Shaping a minibinder against a bacterial head decoration protein

The site on this bacterial head decoration protein mixes hydrophobic side chains with charged and polar groups, spread over strands, loops and a little helix. A binder has to cover the greasy parts while compensating the polar groups for the water it displaces. Every structure and outcome described here is a computational prediction, not a measurement.

The target sequence: MTGPTVTPFTETWHAWGFVIWEPSDGMVTRSQITLAAGYGTITAGTVLGALLTGTGSVVALGTNTGNGTFGAITVGSQAALGNYSVIFEAPTEYVVLGPNGQEVGHGVTGAAFNAGGLGFTITAGGTAFVAGDSFALTVVGTEQYAPYDPTQNNGLQNACAILGSGYKNTASAAQLAAAIVRGPCRVNVGELVWGANVTTTPQQNAAIAALSALGIQAS

The starting minibinder, 64 residues long: SNYKLMFPKNKEELESMETYTIKFDDGTEKEIPKSDIESMELDDDGETVFLKTKKGENILAFLR

Computed backbone of the complex, before any changes:
Amino acid sequence: MTGPTVTPFTETWHAWGFVIWEPSDGMVTRSQITLAAGYGTITAGTVLGALLTGTGSVVALGTNTGNGTFGAITVGSQAALGNYSVIFEAPTEYVVLGPNGQEVGHGVTGAAFNAGGLGFTITAGGTAFVAGDSFALTVVGTEQYAPYDPTQNNGLQNACAILGSGYKNTASAAQLAAAIVRGPCRVNVGELVWGANVTTTPQQNAAIAALSALGIQAS
Amino acid sequence: SNYKLMFPKNKEELESMETYTIKFDDGTEKEIPKSDIESMELDDDGETVFLKTKKGENILAFLR
Repeated sequence: MTGPTVTPFTETWHAWGFVIWEPSDGMVTRSQITLAAGYGTITAGTVLGALLTGTGSVVALGTNTGNGTFGAITVGSQAALGNYSVIFEAPTEYVVLGPNGQEVGHGVTGAAFNAGGLGFTITAGGTAFVAGDSFALTVVGTEQYAPYDPTQNNGLQNACAILGSGYKNTASAAQLAAAIVRGPCRVNVGELVWGANVTTTPQQNAAIAALSALGIQAS
Repeated sequence: SNYKLMFPKNKEELESMETYTIKFDDGTEKEIPKSDIESMELDDDGETVFLKTKKGENILAFLR
């Protein structure tokens, strides 16, 4: 019978309480992480996934002739961080070069550019661009963590860490925290904390398998 | 690498130190002067400290 268990709940925090064994007092297995804003209160033992978040900003070169503008810049998880160059080859045609000088793609004004994890539209202005007109596009981002959520497609569906910090309130802001991010270690499977969208045993088992691939053994 | 070994009794003692001895997972040690530290933050668990160097290195320290 699997009737309800009335467990006396929650002391104020149980930092690292789920760890059965780890080498070198956590020197190998623990890392600083950033918890993303907007996921409420997160407690020790919560299984985490990683969001890759990035922002793009653009600066026109001062010698540009054209006065067209960028719309919103979106940055996906596959985008390399760093400085890109957007270089016009004709009044409506441009190439995007990545931080290592690699070609990311070509685009035209008025149409969406979508390549290499970057999305934007350049809108022509009253003065046309000329060949050689260019922009510096900078992609800055950090990996941020939130509760494992198998219903997502933004990285949270892949379990990759376990929160070691006792209590974190992420409602209004991202929070620094410490987590188990690699093995070798063993953790108490009964002490793991699951987000609200983890509703089935197969979902939990998928997360445990992903953690095992990192050397984090739950038993 | 984020692996550090420091044994101050509390955050106040940690902040008063002039150098920090950092032990890496390969067993090597490095001393970092306080002047190279950009920031220091105590975790909500009361025992973990996040250190950031001016070069951008993240160092995890533990209070005793």

In the starting model, the binder's fourth and fifth strands lie against target Arg30 to Gln32 and Leu176 to Ala178. An acidic binder loop reaches the target loops bearing Trp16, Ser165 and Lys168. Each variant is built on the running best, initially this design.

The first variant is Asp45Tyr/Asn58Gln. Loop residue Asp45 rests on target Ala15 and hydrogen bonds to Trp16, while Asn58, on the fifth strand, meets target Gln32. When these swaps are introduced, predicted binding is greatly weakened. The binder can no longer be placed reliably. A bulky tyrosine may be unable to reproduce the aspartate's hydrogen bond, though the longer amide at 58 could also be responsible.

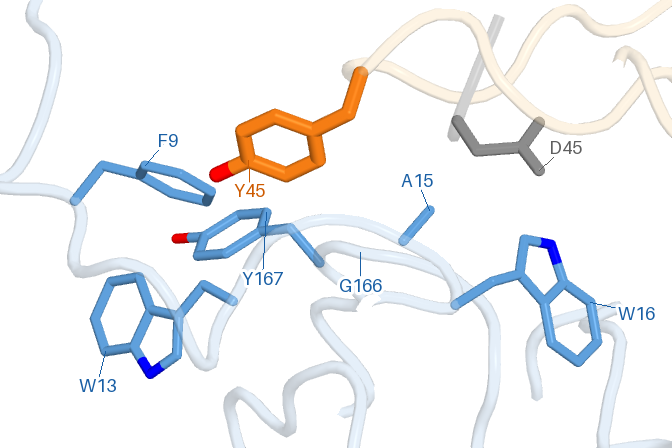
Asp45Tyr near target Ala15 and Trp16, with the old side chain gray, the new one orange and target residues blue. Throughout, dashed lines are the polar contacts of just the one model drawn; the text counts only contacts that most of the models share.

Asp43His/Glu47Tyr removes two acids from that loop. Asp43 hydrogen bonds to target Ser165 and forms a salt bridge with Lys168, whereas Glu47 only grazes target Trp16. This variant is predicted to show far weaker binding than the running best. No well-defined complex emerges. Histidine cannot supply a negative charge for the lysine, which is a likely reason, although the tyrosine may contribute.

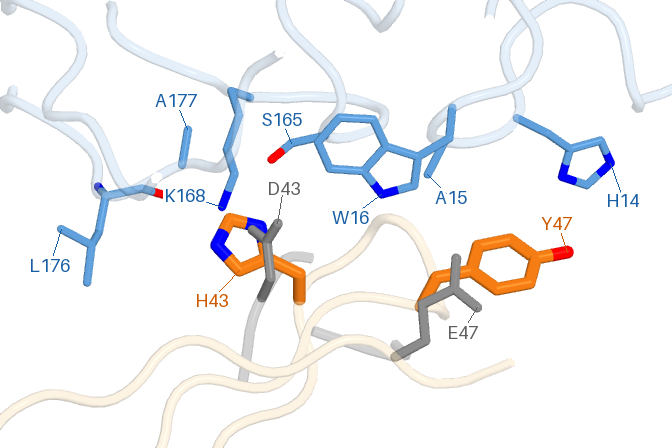
Asp43His/Glu47Tyr with target Trp16, Ser165 and Lys168.

Tyr3Trp/Asp43Asn enlarges an N-terminal ring that brushes target Met27 and turns the partner of target Ser165 and Lys168 into an amide. Against the target, the pair makes for a much worse predicted binder. Its position is uncertain. Asparagine keeps roughly the shape of aspartate, so if position 43 is the cause, the missing charge probably matters.

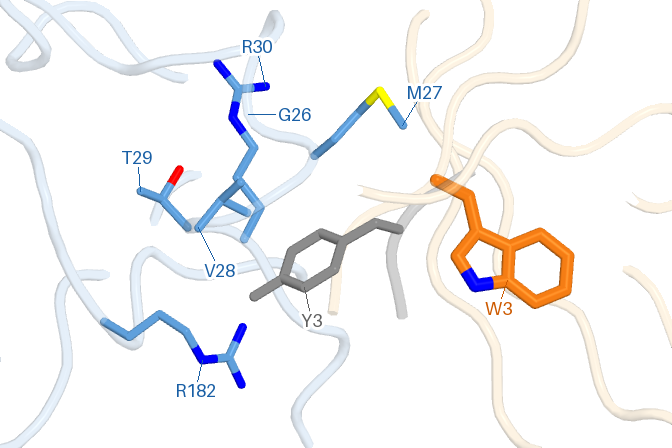
Tyr3Trp, laid onto the earlier design's pose, near target Gly26, Met27 and Arg30.

In Phe24Leu/Asp44Gln, both original residues are peripheral: Phe24, on the first strand, skims target Met27, and Asp44 skims target Tyr167 and Lys168. Next to the running best, the variant is predicted to bind about equally well, and it is not kept. Leu24 has no lasting contact, but Gln44 settles against target Tyr167 and binder Phe7 against target Asp25. Binder Phe50 loses target Ala178 and binder Leu60 loses target Arg30, so gains and losses may cancel.

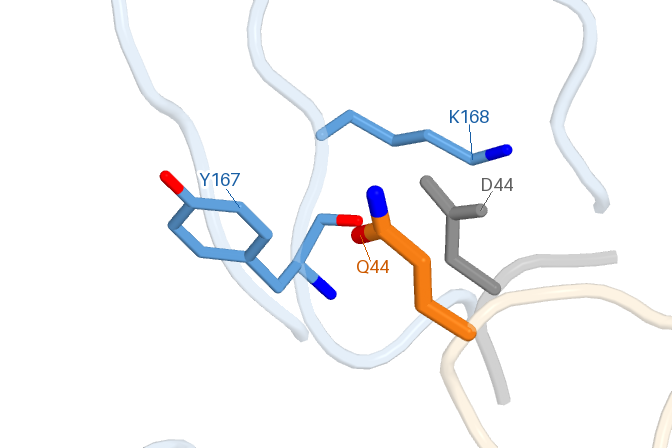
Asp44Gln beside target Tyr167 and Lys168.

Asp25Lys/Leu60Phe/Phe62Gln alters a loop and the fifth strand. Binder Asp25 lightly touches target Val28, Leu60 lies on target Arg30 and Ser31, and Phe62 leans on that same arginine. What happens to predicted binding is that it drops sharply. The model finds no dependable arrangement. A larger residue at 60 may crowd the target strand, but the charge reversal and the lost ring at 62 cannot be separated from it.

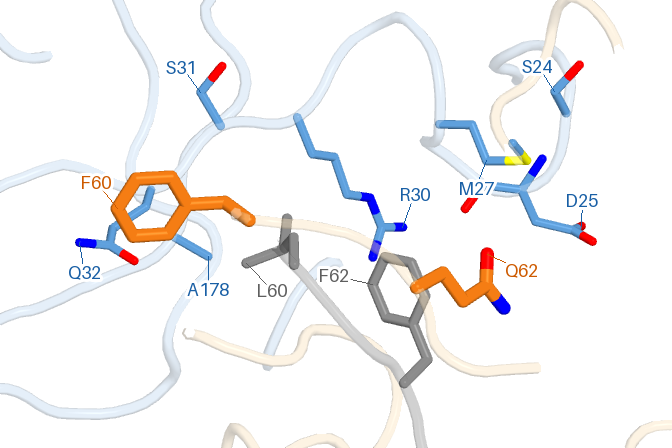
Leu60Phe/Phe62Gln, superimposed on the earlier design's pose, with target Arg30, Ser31 and Gln32.

Lys4Arg/Asp43Leu/Asp44Ala changes a lysine at the edge of target Met27 and makes both aspartates facing the target's Ser165 to Lys168 loop nonpolar. When it is introduced into the running best, computed binding is severely weakened, with no trustworthy docking. Histidine, asparagine and leucine at 43 have now all accompanied large losses. Each came with other swaps, but the shared removal of the carboxylate points to the salt bridge.

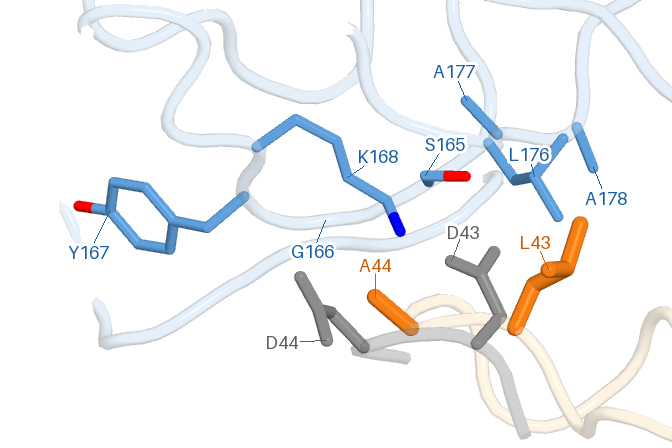
Asp43Leu/Asp44Ala, laid onto the earlier design's pose, facing target Ser165 to Lys168.

Glu41Gln/Asp44Asn converts two acids to their amides. Glu41, on the third strand, just reaches target Leu176, and Asp44 has only glancing contact with target Tyr167 and Lys168. The variant is expected to show stronger binding, and it becomes the running best. Gln41 stays marginal, while Asn44 nestles against target Gly166 and hydrogen bonds to the backbone of Gly166 and Tyr167. An amide can donate hydrogen bonds where a carboxylate cannot, and the glutamine tried earlier may have been too long to make these. The reduced negative charge could also help.

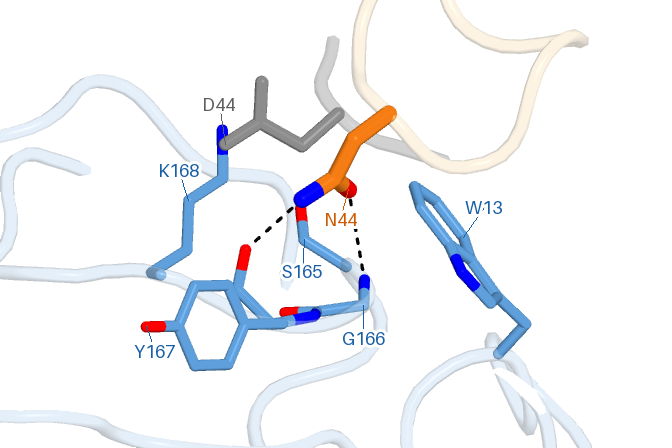
Asp44Asn beside target Gly166 and Tyr167.

Next comes Tyr3Phe/Asn44Asp/Ile59Leu. Tyr3 now lies against target Met27 and hydrogen bonds to its backbone, Asn44 holds the target backbone at Gly166 and Tyr167, and Ile59 on the fifth strand has no regular partner. Against the target, these swaps make for a worse predicted binder, without a clearly defined placement. Both the tyrosine hydroxyl and the asparagine amide are gone, so lost backbone hydrogen bonds are a plausible cause.

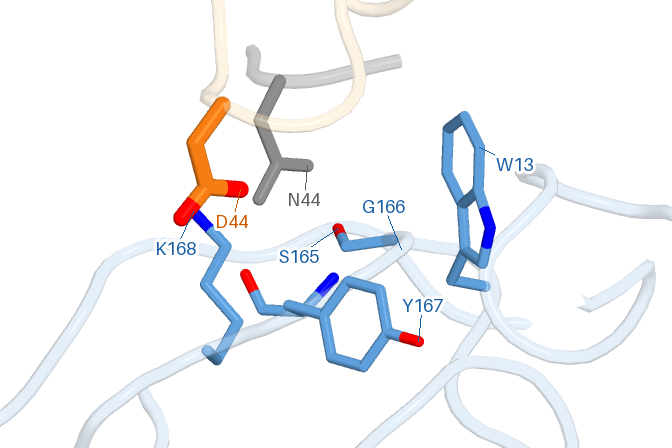
Asn44Asp with target Gly166, Tyr167 and Lys168.

Tyr3Phe/Phe50Thr pairs the same hydroxyl removal near target Met27 with a swap on the fourth strand, where Phe50 covers target Gln32, Leu176, Ala177 and Ala178. Next to the running best, this variant binds far worse in the prediction, which leaves its orientation unresolved. Threonine is probably too small and polar to cover that largely hydrophobic patch, though the swap at 3 may add to the loss.

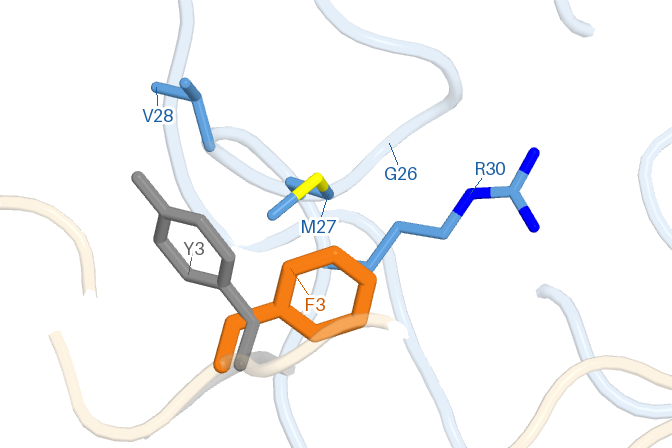
Tyr3Phe, overlaid on the earlier design's pose, near target Met27 and Arg30.

Asn44His/Leu60Ser replaces the amide bonded to target Gly166 and Tyr167 and the leucine resting on target Arg30 and Ser31. With these swaps, modelled binding goes down steeply. There is no reliable complex to inspect. The imidazole may not match the backbone's hydrogen bonding geometry, and serine would bury much less of the target strand than leucine.

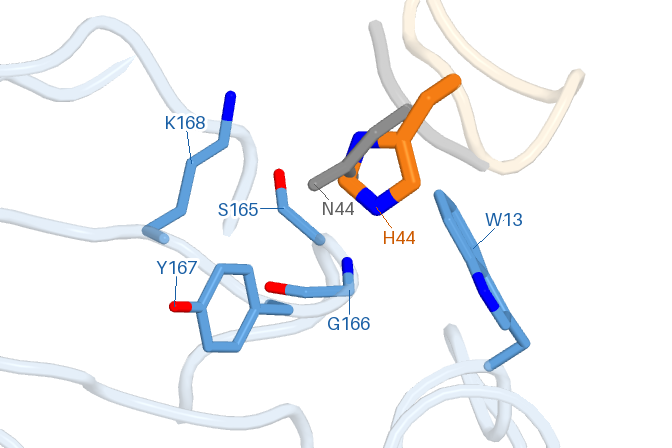
Asn44His, laid onto the earlier design's pose, beside target Gly166 and Tyr167.

Tyr3Trp/Lys4Leu changes the N-terminal loop, where Tyr3 contacts target Met27 and bonds to its backbone, and Lys4 now touches nothing consistently. When the pair is introduced, predicted binding is improved, and both swaps are carried forward. Trp3 only brushes Met27 in this model, but Leu4 sits against it, a sensible hydrophobic partner for methionine. Elsewhere, binder Asp25 gains a hydrogen bond to target Ser24, Leu60 reaches target Ala178, and Arg64 forms a salt bridge with target Asp25. The benefit may therefore be distributed. Tolerance of tryptophan here also casts more suspicion on its earlier companion, Asp43Asn.

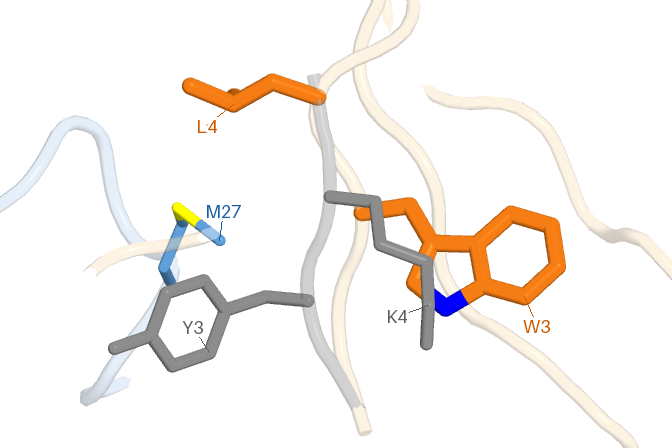
Tyr3Trp/Lys4Leu at target Met27, with the old binder laid onto the new pose.

In Thr19Ile/Phe62Lys, first-strand Thr19 has no stable target contact, while Phe62 now lies across target Gly26, Met27 and Arg30. The variant is expected to bind more weakly than the running best. Ile19 remains uninvolved, Lys62 puts a positive charge near target Arg30, and binder Asn2 loses its hold on target Met27 and Arg30. Trading aromatic packing for an uncompensated repulsion could explain the decline.

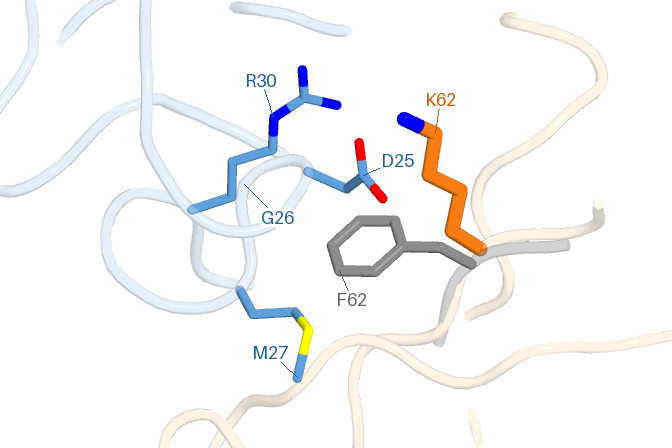
Phe62Lys among target Asp25, Gly26, Met27 and Arg30.

Thr19Ile/Asp25Phe/Phe62Lys repeats those swaps and also replaces binder Asp25, which hydrogen bonds to target Ser24 and contacts Met27. Against the target, this makes for a worse computed binder than the running best. Phe25 spreads over target Ser24, Met27 and Val28, but Lys62 still sits near Arg30. Binder Leu60 loses target Ala178, and Arg64 loses its salt bridge to target Asp25. The added hydrophobic contact apparently does not cover these costs.

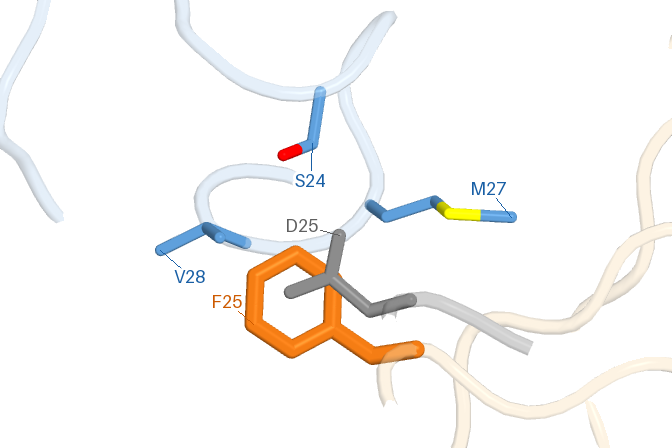
Binder swap Asp25Phe with target Ser24, Met27 and Val28.

Phe7Pro/Asp25Phe/Phe62Lys again replaces the aspartate by target Ser24 and the ring over target Gly26, Met27 and Arg30. It keeps Thr19 and instead changes Phe7, a loop residue without a persistent contact. Next to the running best, this variant is predicted to bind better, and it takes over. Lys62 remains near target Arg30 but now forms a salt bridge with target Asp25, which may offset the repulsion. Binder Ser1 gains hydrogen bonds to target Arg30 and Ser31, and Trp3 meets target Gly26, while Asn2 lets go. Neither Pro7 nor Phe25 engages the target steadily. Proline might reshape the N-terminal loop, but the contacts do not establish that, and keeping Thr19 could matter too.

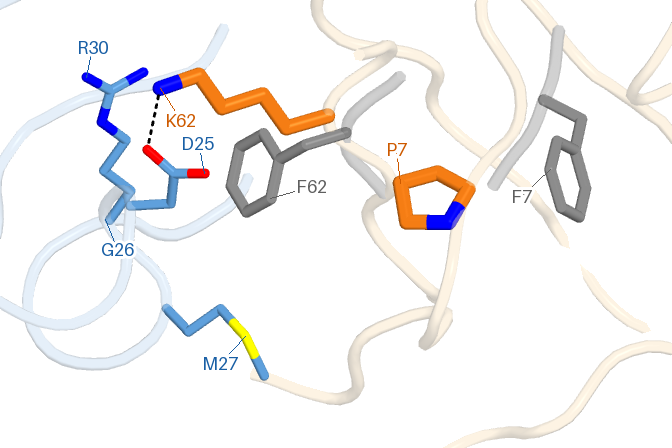
Phe62Lys/Phe7Pro with target Asp25, Met27 and Arg30.

Phe50Ile/Lys62Tyr replaces the ring over target Gln32 and Leu176 to Ala178, along with the lysine paired with target Asp25. What happens to computed binding is that it falls a long way, and no convincing pose remains. Isoleucine is hydrophobic but may lack the reach and flat face needed at 50. Tyrosine forfeits the salt bridge, although earlier running bests accommodated an aromatic at 62.

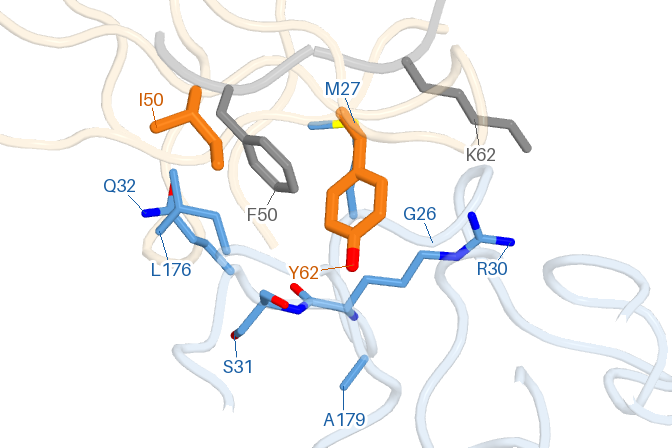
Lys62Tyr/Phe50Ile, laid onto the earlier design's pose, with target Arg30, Gln32 and Leu176.

Ser1Arg/Trp3Phe/Phe50Leu changes that same ring and the N-terminus. Ser1 hydrogen bonds to target Ser31 and the Arg30 backbone, while Trp3 lies against target Gly26, Met27 and Arg30 and bonds to the Met27 backbone. When these swaps enter the running best, predicted binding is greatly weakened, and the binder's placement becomes doubtful. Phenylalanine lacks the indole's hydrogen bond donor, Arg1 may be repelled by target Arg30, and leucine may underfill the space at 50. Any of these could contribute.

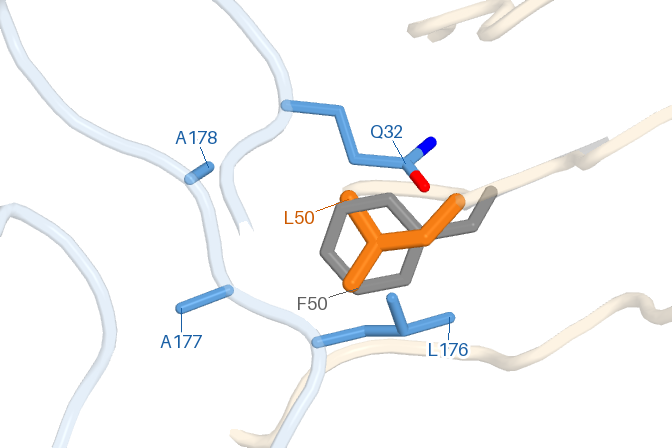
Phe50Leu against target Gln32, Leu176, Ala177 and Ala178.

The best design overall carries Tyr3Trp/Lys4Leu/Phe7Pro/Asp25Phe/Glu41Gln/Asp44Asn/Phe62Lys. It is predicted to bind far better than the start, and its interface is modelled with confidence.

Its sequence: SNWLLMPPKNKEELESMETYTIKFFDGTEKEIPKSDIESMQLDNDGETVFLKTKKGENILAKLR

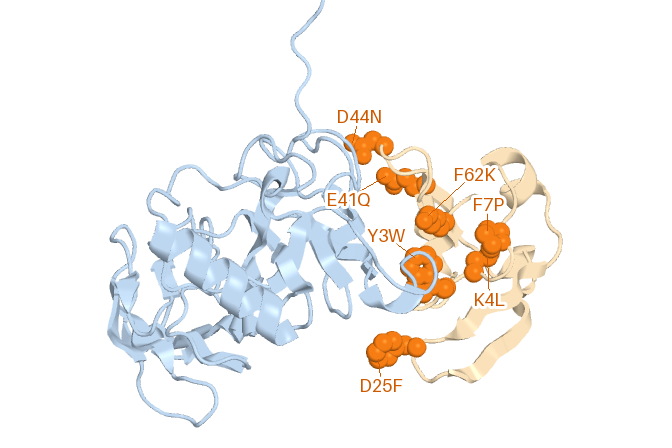
The final complex, with the target pale blue, the binder pale orange and side chains that differ from the start as orange spheres.

For this target, the predictions favor a phenylalanine at binder position 50 over target Gln32 and Leu176 to Ala178, supported by Asn58 on target Gln32 and Leu60 on Ser31 and Gln32. In the binder's loop, they favor an aspartate at 43 for target Ser165 and Lys168, a short amide at 44 for the backbone of Gly166 and Tyr167, and an aspartate at 45 for Trp16. Binder Glu47 pairs with target Arg30 in the final model.

Around target Met27 to Ser31, the preferred binder has a small polar residue at 1 and an aromatic that can donate a hydrogen bond at 3. Lysine at 62 accompanies a predicted gain only where it reaches target Asp25. Since the swaps all came in groups, these preferences remain inferences. The predictions argue against neutralizing 43, replacing the ring at 50 with a smaller side chain, putting bulky rings at 44 or 45, markedly resizing 60, and placing a positive charge by target Arg30 without an acidic partner.